Mutating a minibinder against a Parcubacteria ribulose-phosphate 3-epimerase

The surface covered by this binder runs across exposed helices, neighboring loops and parts of several strands, and it mixes nonpolar side chains with polar and charged ones. It belongs to ribulose-phosphate 3-epimerase from the Parcubacteria group. All structures and outcomes here are computed, so every verdict on binding is a prediction from a modeled interface, with no measurement behind it.

Target sequence: MIPIVPAIIPKTADEVRVFALGLSFSPELHLDVVDGQYVPYVSWPYEPAGSPREIKKYTDAYTLEVDLMVKDPLTAADSWLAAGADMLVFHTDTIGVEAFARFADAAKISIGIAADNDTPLQTLIPYLEVADYVQLMGIAKVGRQGQPFDERVIERIKELKQSFPNMPITIDGSVNVDTIKRLAEAGADRFICGSAIVAAVDPRATHAALSALIN

Starting binder, 70 residues: MRRREGKKRRFWENETDEERDARLVNLIKANAEEIEEEARKGKSGEVVVMAAGLLRGVIDLLEEEMEARL

Structure prediction before any mutation:
Amino acid sequence: MIPIVPAIIPKTADEVRVFALGLSFSPELHLDVVDGQYVPYVSWPYEPAGSPREIKKYTDAYTLEVDLMVKDPLTAADSWLAAGADMLVFHTDTIGVEAFARFADAAKISIGIAADNDTPLQTLIPYLEVADYVQLMGIAKVGRQGQPFDERVIERIKELKQSFPNMPITIDGSVNVDTIKRLAEAGADRFICGSAIVAAVDPRATHAALSALIN
Amino acid sequence: MRRREGKKRRFWENETDEERDARLVNLIKANAEEIEEEARKGKSGEVVVMAAGLLRGVIDLLEEEMEARL
Repeated sequence: MIPIVPAIIPKTADEVRVFALGLSFSPELHLDVVDGQYVPYVSWPYEPAGSPREIKKYTDAYTLEVDLMVKDPLTAADSWLAAGADMLVFHTDTIGVEAFARFADAAKISIGIAADNDTPLQTLIPYLEVADYVQLMGIAKVGRQGQPFDERVIERIKELKQSFPNMPITIDGSVNVDTIKRLAEAGADRFICGSAIVAAVDPRATHAALSALIN
Repeated sequence: MRRREGKKRRFWENETDEERDARLVNLIKANAEEIEEEARKGKSGEVVVMAAGLLRGVIDLLEEEMEARL
């Protein structure tokens, strides 16, 4: 079964509790954390200020992936590890290859690397040599909502599958009923799906419908 | 995936029925504990909203289990 992972950008710690209960049809949860410095949007635990530990008792029930859209990802990574994160995604624009490699080589959990579609695959290659998986974006700009599907990702998936056939590929951004089949056919291995599931009238039924298109 | 000493998880693993049931029970317990704590603080309106949400979550899980049997 190709996973379709519900994604939230938390406004508060209590919102995470509510979504964790309501998204229990998925064994995985993707949490977008945004500090307002790397991208112009901000989430809990930066605003309102809080601690990742506040949600541990709810997210321990999941395989928790945290997408670190933050200016200081190493400090954030330490905090989320302590809170029980099972997967961490770094962005090429926030961390250099050498620092990423040191962290990923020492890590006891899965470490992913994300790049936007303007980042040449040549730039991504040194990160891919130490990463456990890669995240490609179905939208042009990280951290903005409501963007149209960026068609460039289709060819990037195919090129990665040719060059790195054993590298798992996660897709985040504009994953919905109109895009998911094309992304899966190109070779995507895992999907992050935000508002299409989380803001749906019936998230469980929407998740099942998306899954039926690719599984 | 690279092998390391420690607890690196395999992503893409399917959960078993037993793992799913344990996960769901733990979620329900965590929410019930929060509702009890808010009730001890005297936040009756918030407690009602939280309890209704938990009940809806439990109902959804029971309906899924019933559909799986048909």

Target residues are labeled as such, and all others are the binder's. The starting design, which the calculation cannot place reliably on the target, serves as the first running best.

The first mutant, E15→F, is predicted to be helpful and becomes the running best. The binder now has a defined position, with this loop phenylalanine against target A61 and Y62. An aromatic ring plausibly suits that nonpolar patch better than a charged carboxylate, at least in this sequence.

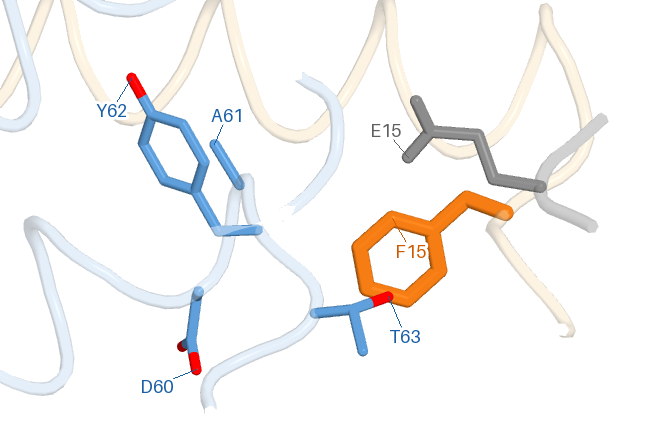
E15→F near target A61 and Y62, with the old binder laid onto the new pose, the old side chain gray, the new one orange and target residues blue. Throughout, dashed lines are the polar contacts of just the one model drawn; some don't hold up in repeat predictions, and the text doesn't count them.

The calculation favors W12→P, N31→E and L61→D together, and all are carried forward. The binder shifts, and loop position 12 moves from target P3, D189 and R190 to target T63, M87 and S110. In the first helix, position 31 exchanges a hydrogen bond to target R17 for a salt bridge. In the second, where leucine only grazed target S24, D61 hydrogen-bonds to it and pairs with target R204. Matching acids to arginines is a reasonable explanation, though this mutant isolates none of the changes.

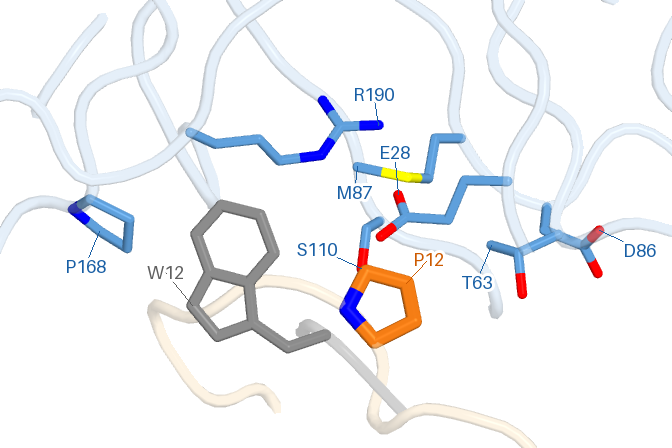
W12→P among target T63, M87, S110 and R190.

R23→A is predicted to be very harmful and is not kept. In the running best, this first-helix arginine hydrogen-bonds to the backbone of target D60 and rests on target A61. Alanine cannot make that side-chain bond, which may be why this particular sequence has no dependable placement.

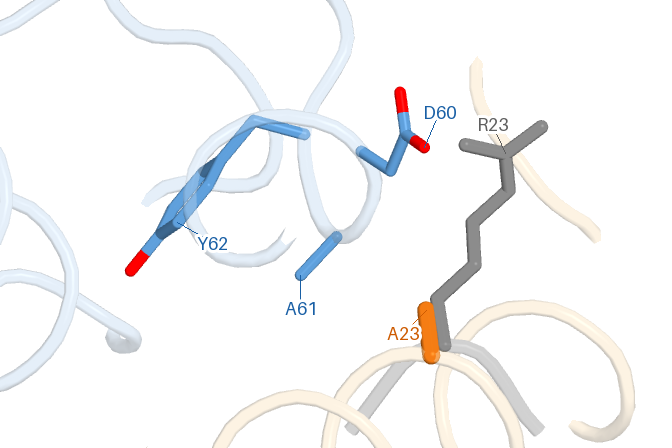
R23→A beside target D60, A61 and Y62.

Combining R9→D, R23→H, L27→F and E31→D is strongly disfavored, and the running best stands. Beforehand, R9 and R23 bond to the target backbone, L27 lies among target L21, Y58 and A61, and E31 pairs with target R17. Afterward there is no trustworthy complex to inspect, so the damage cannot be traced to one mutation.

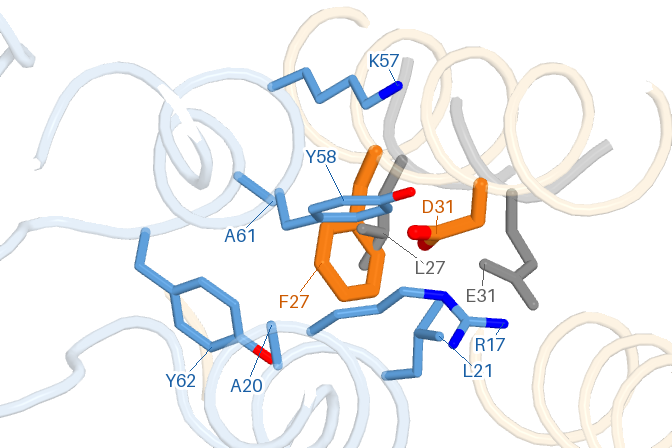
L27→F and E31→D near target R17, L21 and Y58, with the mutant laid onto the earlier design's pose.

A mutant carrying K7→Q, K8→R, R23→M and V58→E is predicted to be very harmful and is dropped. Its position on the target is unresolved. It removes the charge that K7 offers target D132 and the hydrogen-bonding group of R23, and it puts an acid where V58 meets target L21 and S24. Any of these could contribute.

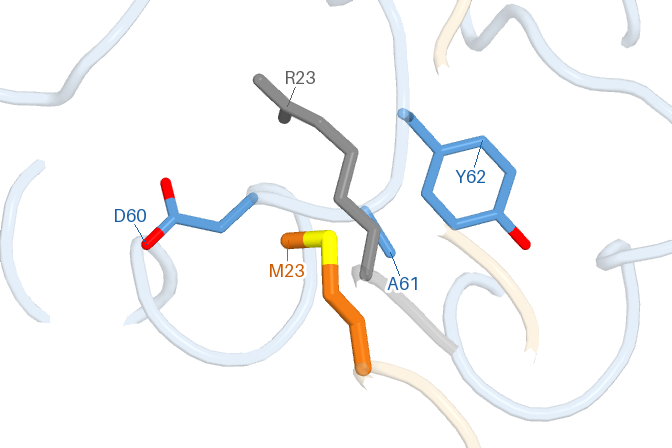
R23→M next to target D60, A61 and Y62.

K7→R, N26→S and A39→V are jointly favored and enter the running best. R7 keeps the lysine's salt bridge to target D132, while positions 26 and 39 have no lasting contact before or after. Elsewhere, L27 gains target Y62 and F15 loses target T63. These small differences do not explain the gain.

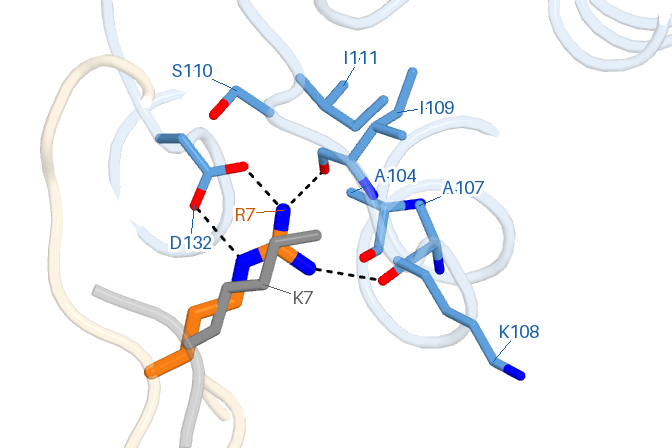
K7→R with target A107, S110 and D132.

The calculation strongly disfavors F15→Y, E31→F, D61→G and E65→L as a set, so none is retained. Y15 still touches target Y62, and position 65 remains free of steady contact. F31 lies against target R17, L21 and Y58 but cannot reproduce the glutamate's salt bridge or hydrogen bond. G61 gives up the bonds to target S24, F25 and R204. Losing these acids is the likeliest cause, and glycine may also loosen the helix.

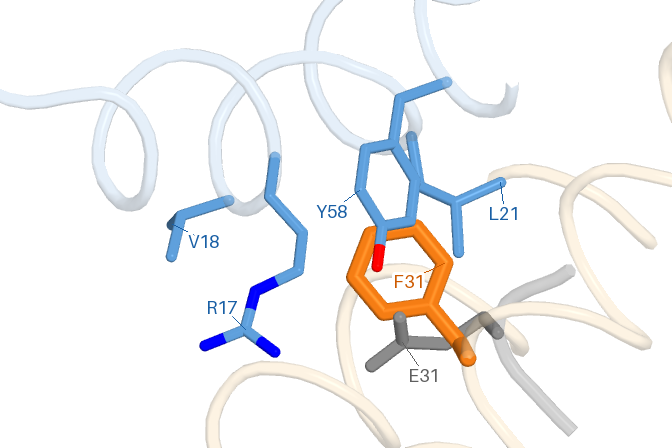
E31→F alongside target R17, L21 and Y58.

M1→Y, R4→Y and F15→W together are predicted to do substantial harm and are discarded. In the running best, M1 brushes target P126, R4 meets target D105 and the backbone of target A104, and F15 touches target Y62. The larger rings may be hard to accommodate, but the mutant yields no reliable arrangement in which to check this.

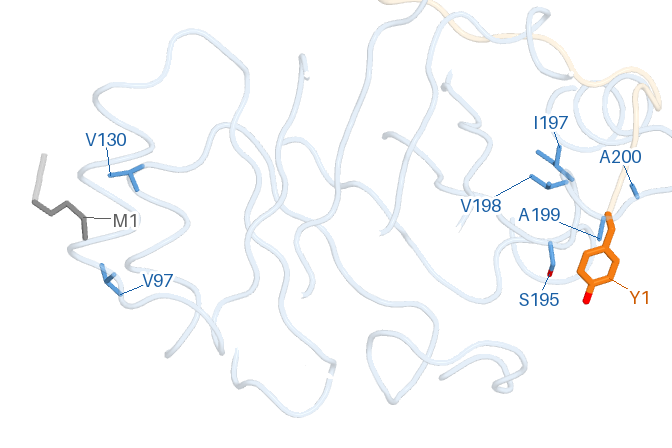
M1→Y near target V130, I197 and V198, with the mutant laid onto the earlier design's pose.

On its own, E31→D is strongly disfavored, so glutamate stays. E31 pairs with target R17, leans on target L21 and hydrogen-bonds to target Y58, whereas the mutant cannot be placed with confidence. Charge alone is evidently insufficient. Aspartate is a methylene shorter and may fail to combine these interactions, although reach is not the whole story, since the similarly short N31 could bond to target R17.

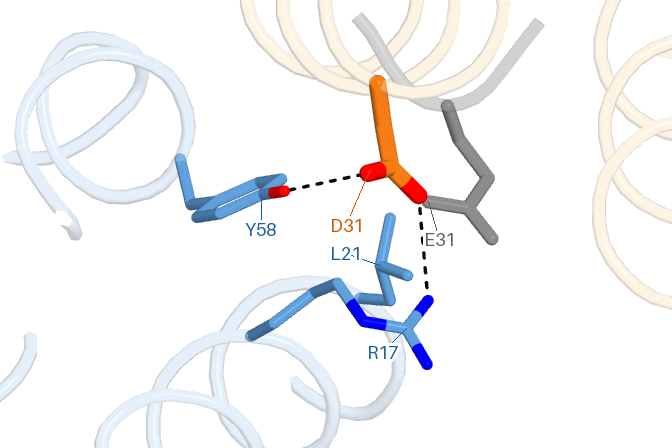
E31→D with target R17, L21 and Y58.

N14→P is predicted to help and joins the running best. Neither residue has a persistent target contact, so the contacts offer no explanation. Proline restricts the backbone and may steady the loop carrying F11, P12 and F15.

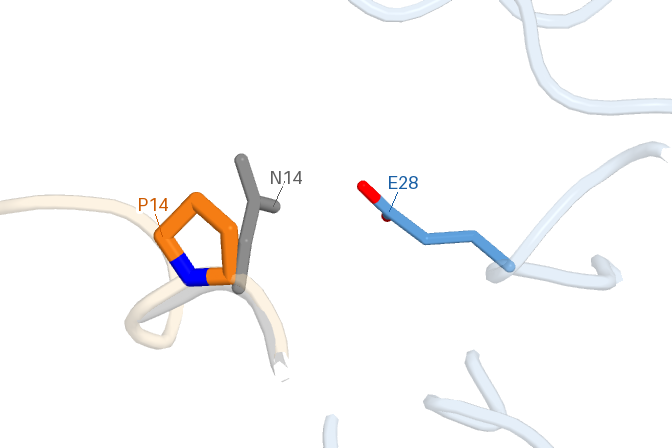
N14→P in the vicinity of target E28.

E64→P is disfavored by the calculation and left behind. The glutamate forms a salt bridge with target R204, while proline makes no stable contact. Proline also tends to disrupt helices, which may be why L54 and V58, in the same helix, lose touch with target V18 and S24, respectively.

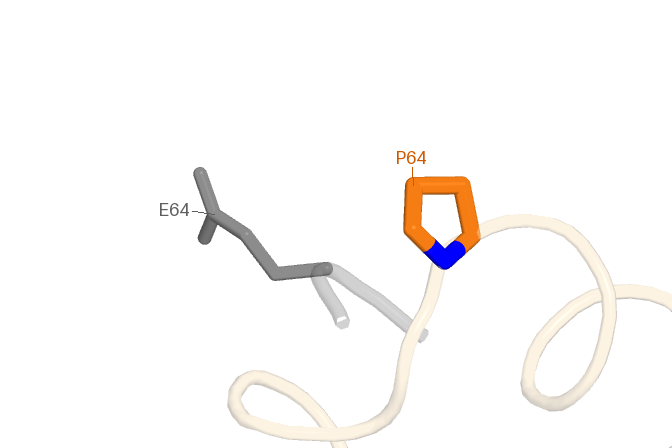
E64→P, with the old binder laid onto the new pose.

For D61→L, the predicted harm is large, and aspartate is retained. D61 hydrogen-bonds to target S24 and the backbone of target F25, and forms a salt bridge with target R204. Leucine can do none of this and finds no steady partner. The site appears to need a polar group that accepts hydrogen bonds and complements the arginine's charge.

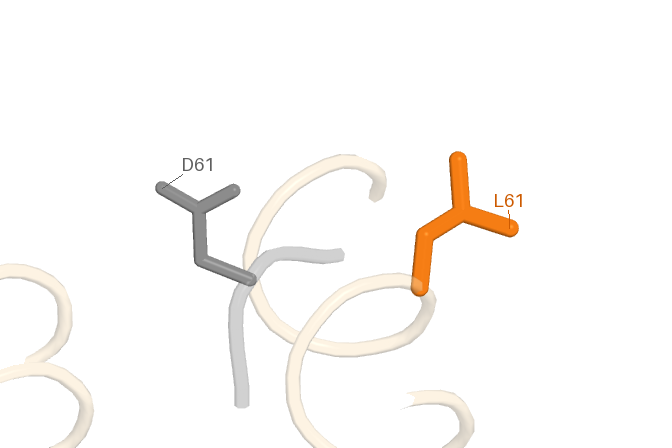
D61→L, with the old binder superimposed on the new pose.

F11→M is predicted to be harmless, but with no clear gain the running best keeps F11. The ring spans target M87, Y133, P168, D189 and R190, while methionine touches target D132, Y133 and P168. Nearby, R10 gains bonds to the target backbone as R9 loses its own, suggesting that the loop can adjust around another nonpolar side chain.

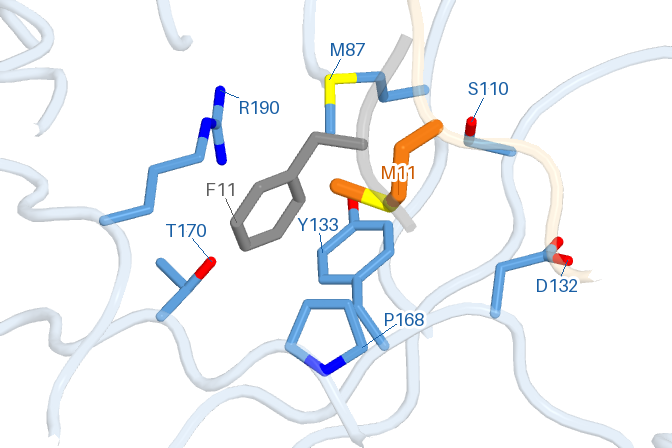
F11→M among target M87, Y133, P168 and R190.

R3→Q, F15→E, K29→L and V49→A leave the prediction essentially unchanged and are not adopted. Position 3 loses a marginal contact with target K108, and positions 29 and 49 stay uninvolved. E15 keeps the phenylalanine's contact with target P27 but not with target Y62. The ring that helped initially seems dispensable here, perhaps because other contacts now hold the binder, though the accompanying mutations could be compensating.

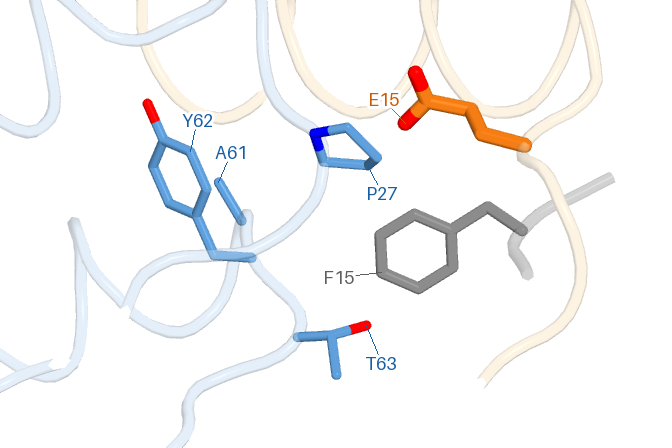
F15→E beside target P27, A61 and Y62.

The combination of R23→A, E37→D, A51→S and L55→A is favored and becomes the running best. A23 still rests on target A61, without the bond to target D60, and F15 gains contact with target A61. Position 51 skims target R17 as before, and positions 37 and 55 have no steady partner. These contacts do not account for the improvement. Since R23→A alone was strongly disfavored, its effect apparently depends on its companions or on the mutations adopted in between.

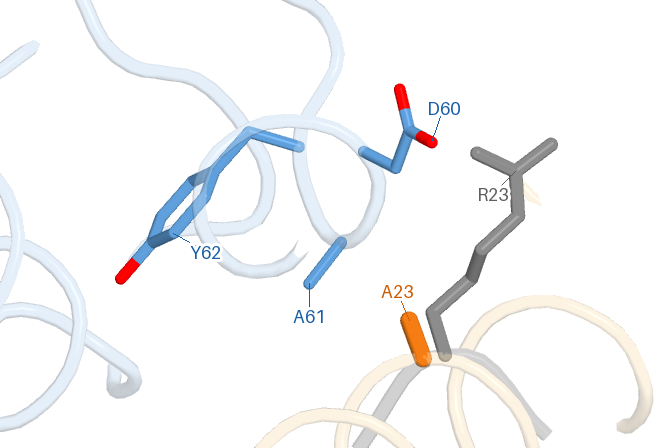
R23→A near target D60, A61 and Y62.

In this background, D61→L is strongly disfavored and is not kept. The aspartate's bonds to target S24, F25 and R204 disappear, and leucine holds no lasting contact. The binder also shifts, with L54 leaving target V18 and L21. The same outcome in both backgrounds supports reading D61 as an anchor for the second helix.

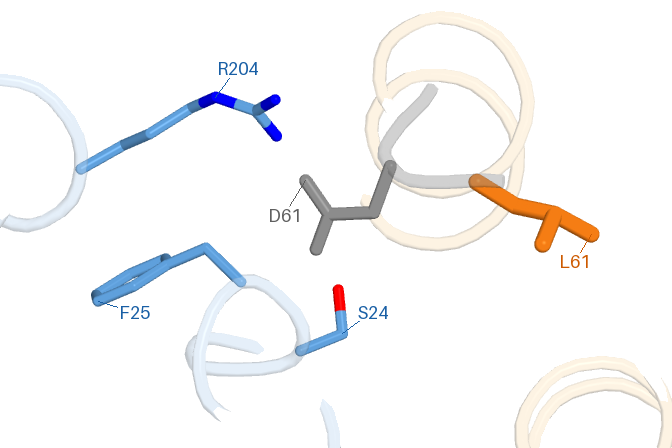
D61→L with target S24, F25 and R204.

The best design overall carries K7→R, W12→P, N14→P, E15→F, R23→A, N26→S, N31→E, E37→D, A39→V, A51→S, L55→A and L61→D. The calculation favors it over the start by a wide margin and models its interface with confidence.

Its sequence: MRRREGRKRRFPEPFTDEERDAALVSLIKAEAEEIEDEVRKGKSGEVVVMSAGLARGVIDDLEEEMEARL

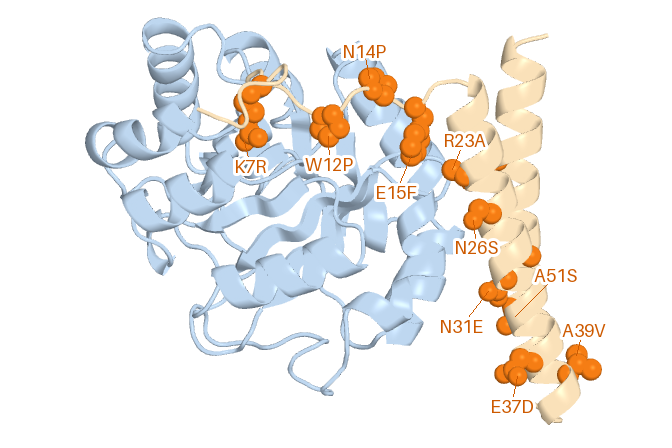
The whole final complex, with the target pale blue, the binder pale orange and side chains that differ from the start as orange spheres.

On this target, the predictions favor a well-placed acid on each binder helix: glutamate at 31, facing target R17, and aspartate at 61, facing target S24, F25 and R204. Single mutations support both. Between them, L27, L54 and V58 cover the nonpolar surface around target L21, although none is tested alone. In the loop, the favored design places a positive side chain at 7 by target D132, a sizable nonpolar one at 11 by target Y133 and P168, and proline at 12 by target M87. Proline at 14 is predicted to help without steady contact. The value of phenylalanine at 15 and arginine at 23 appears to depend on the rest of the sequence. The predictions argue against shortening E31 to aspartate, replacing D61 with a nonpolar residue, or putting proline into the second helix at 64.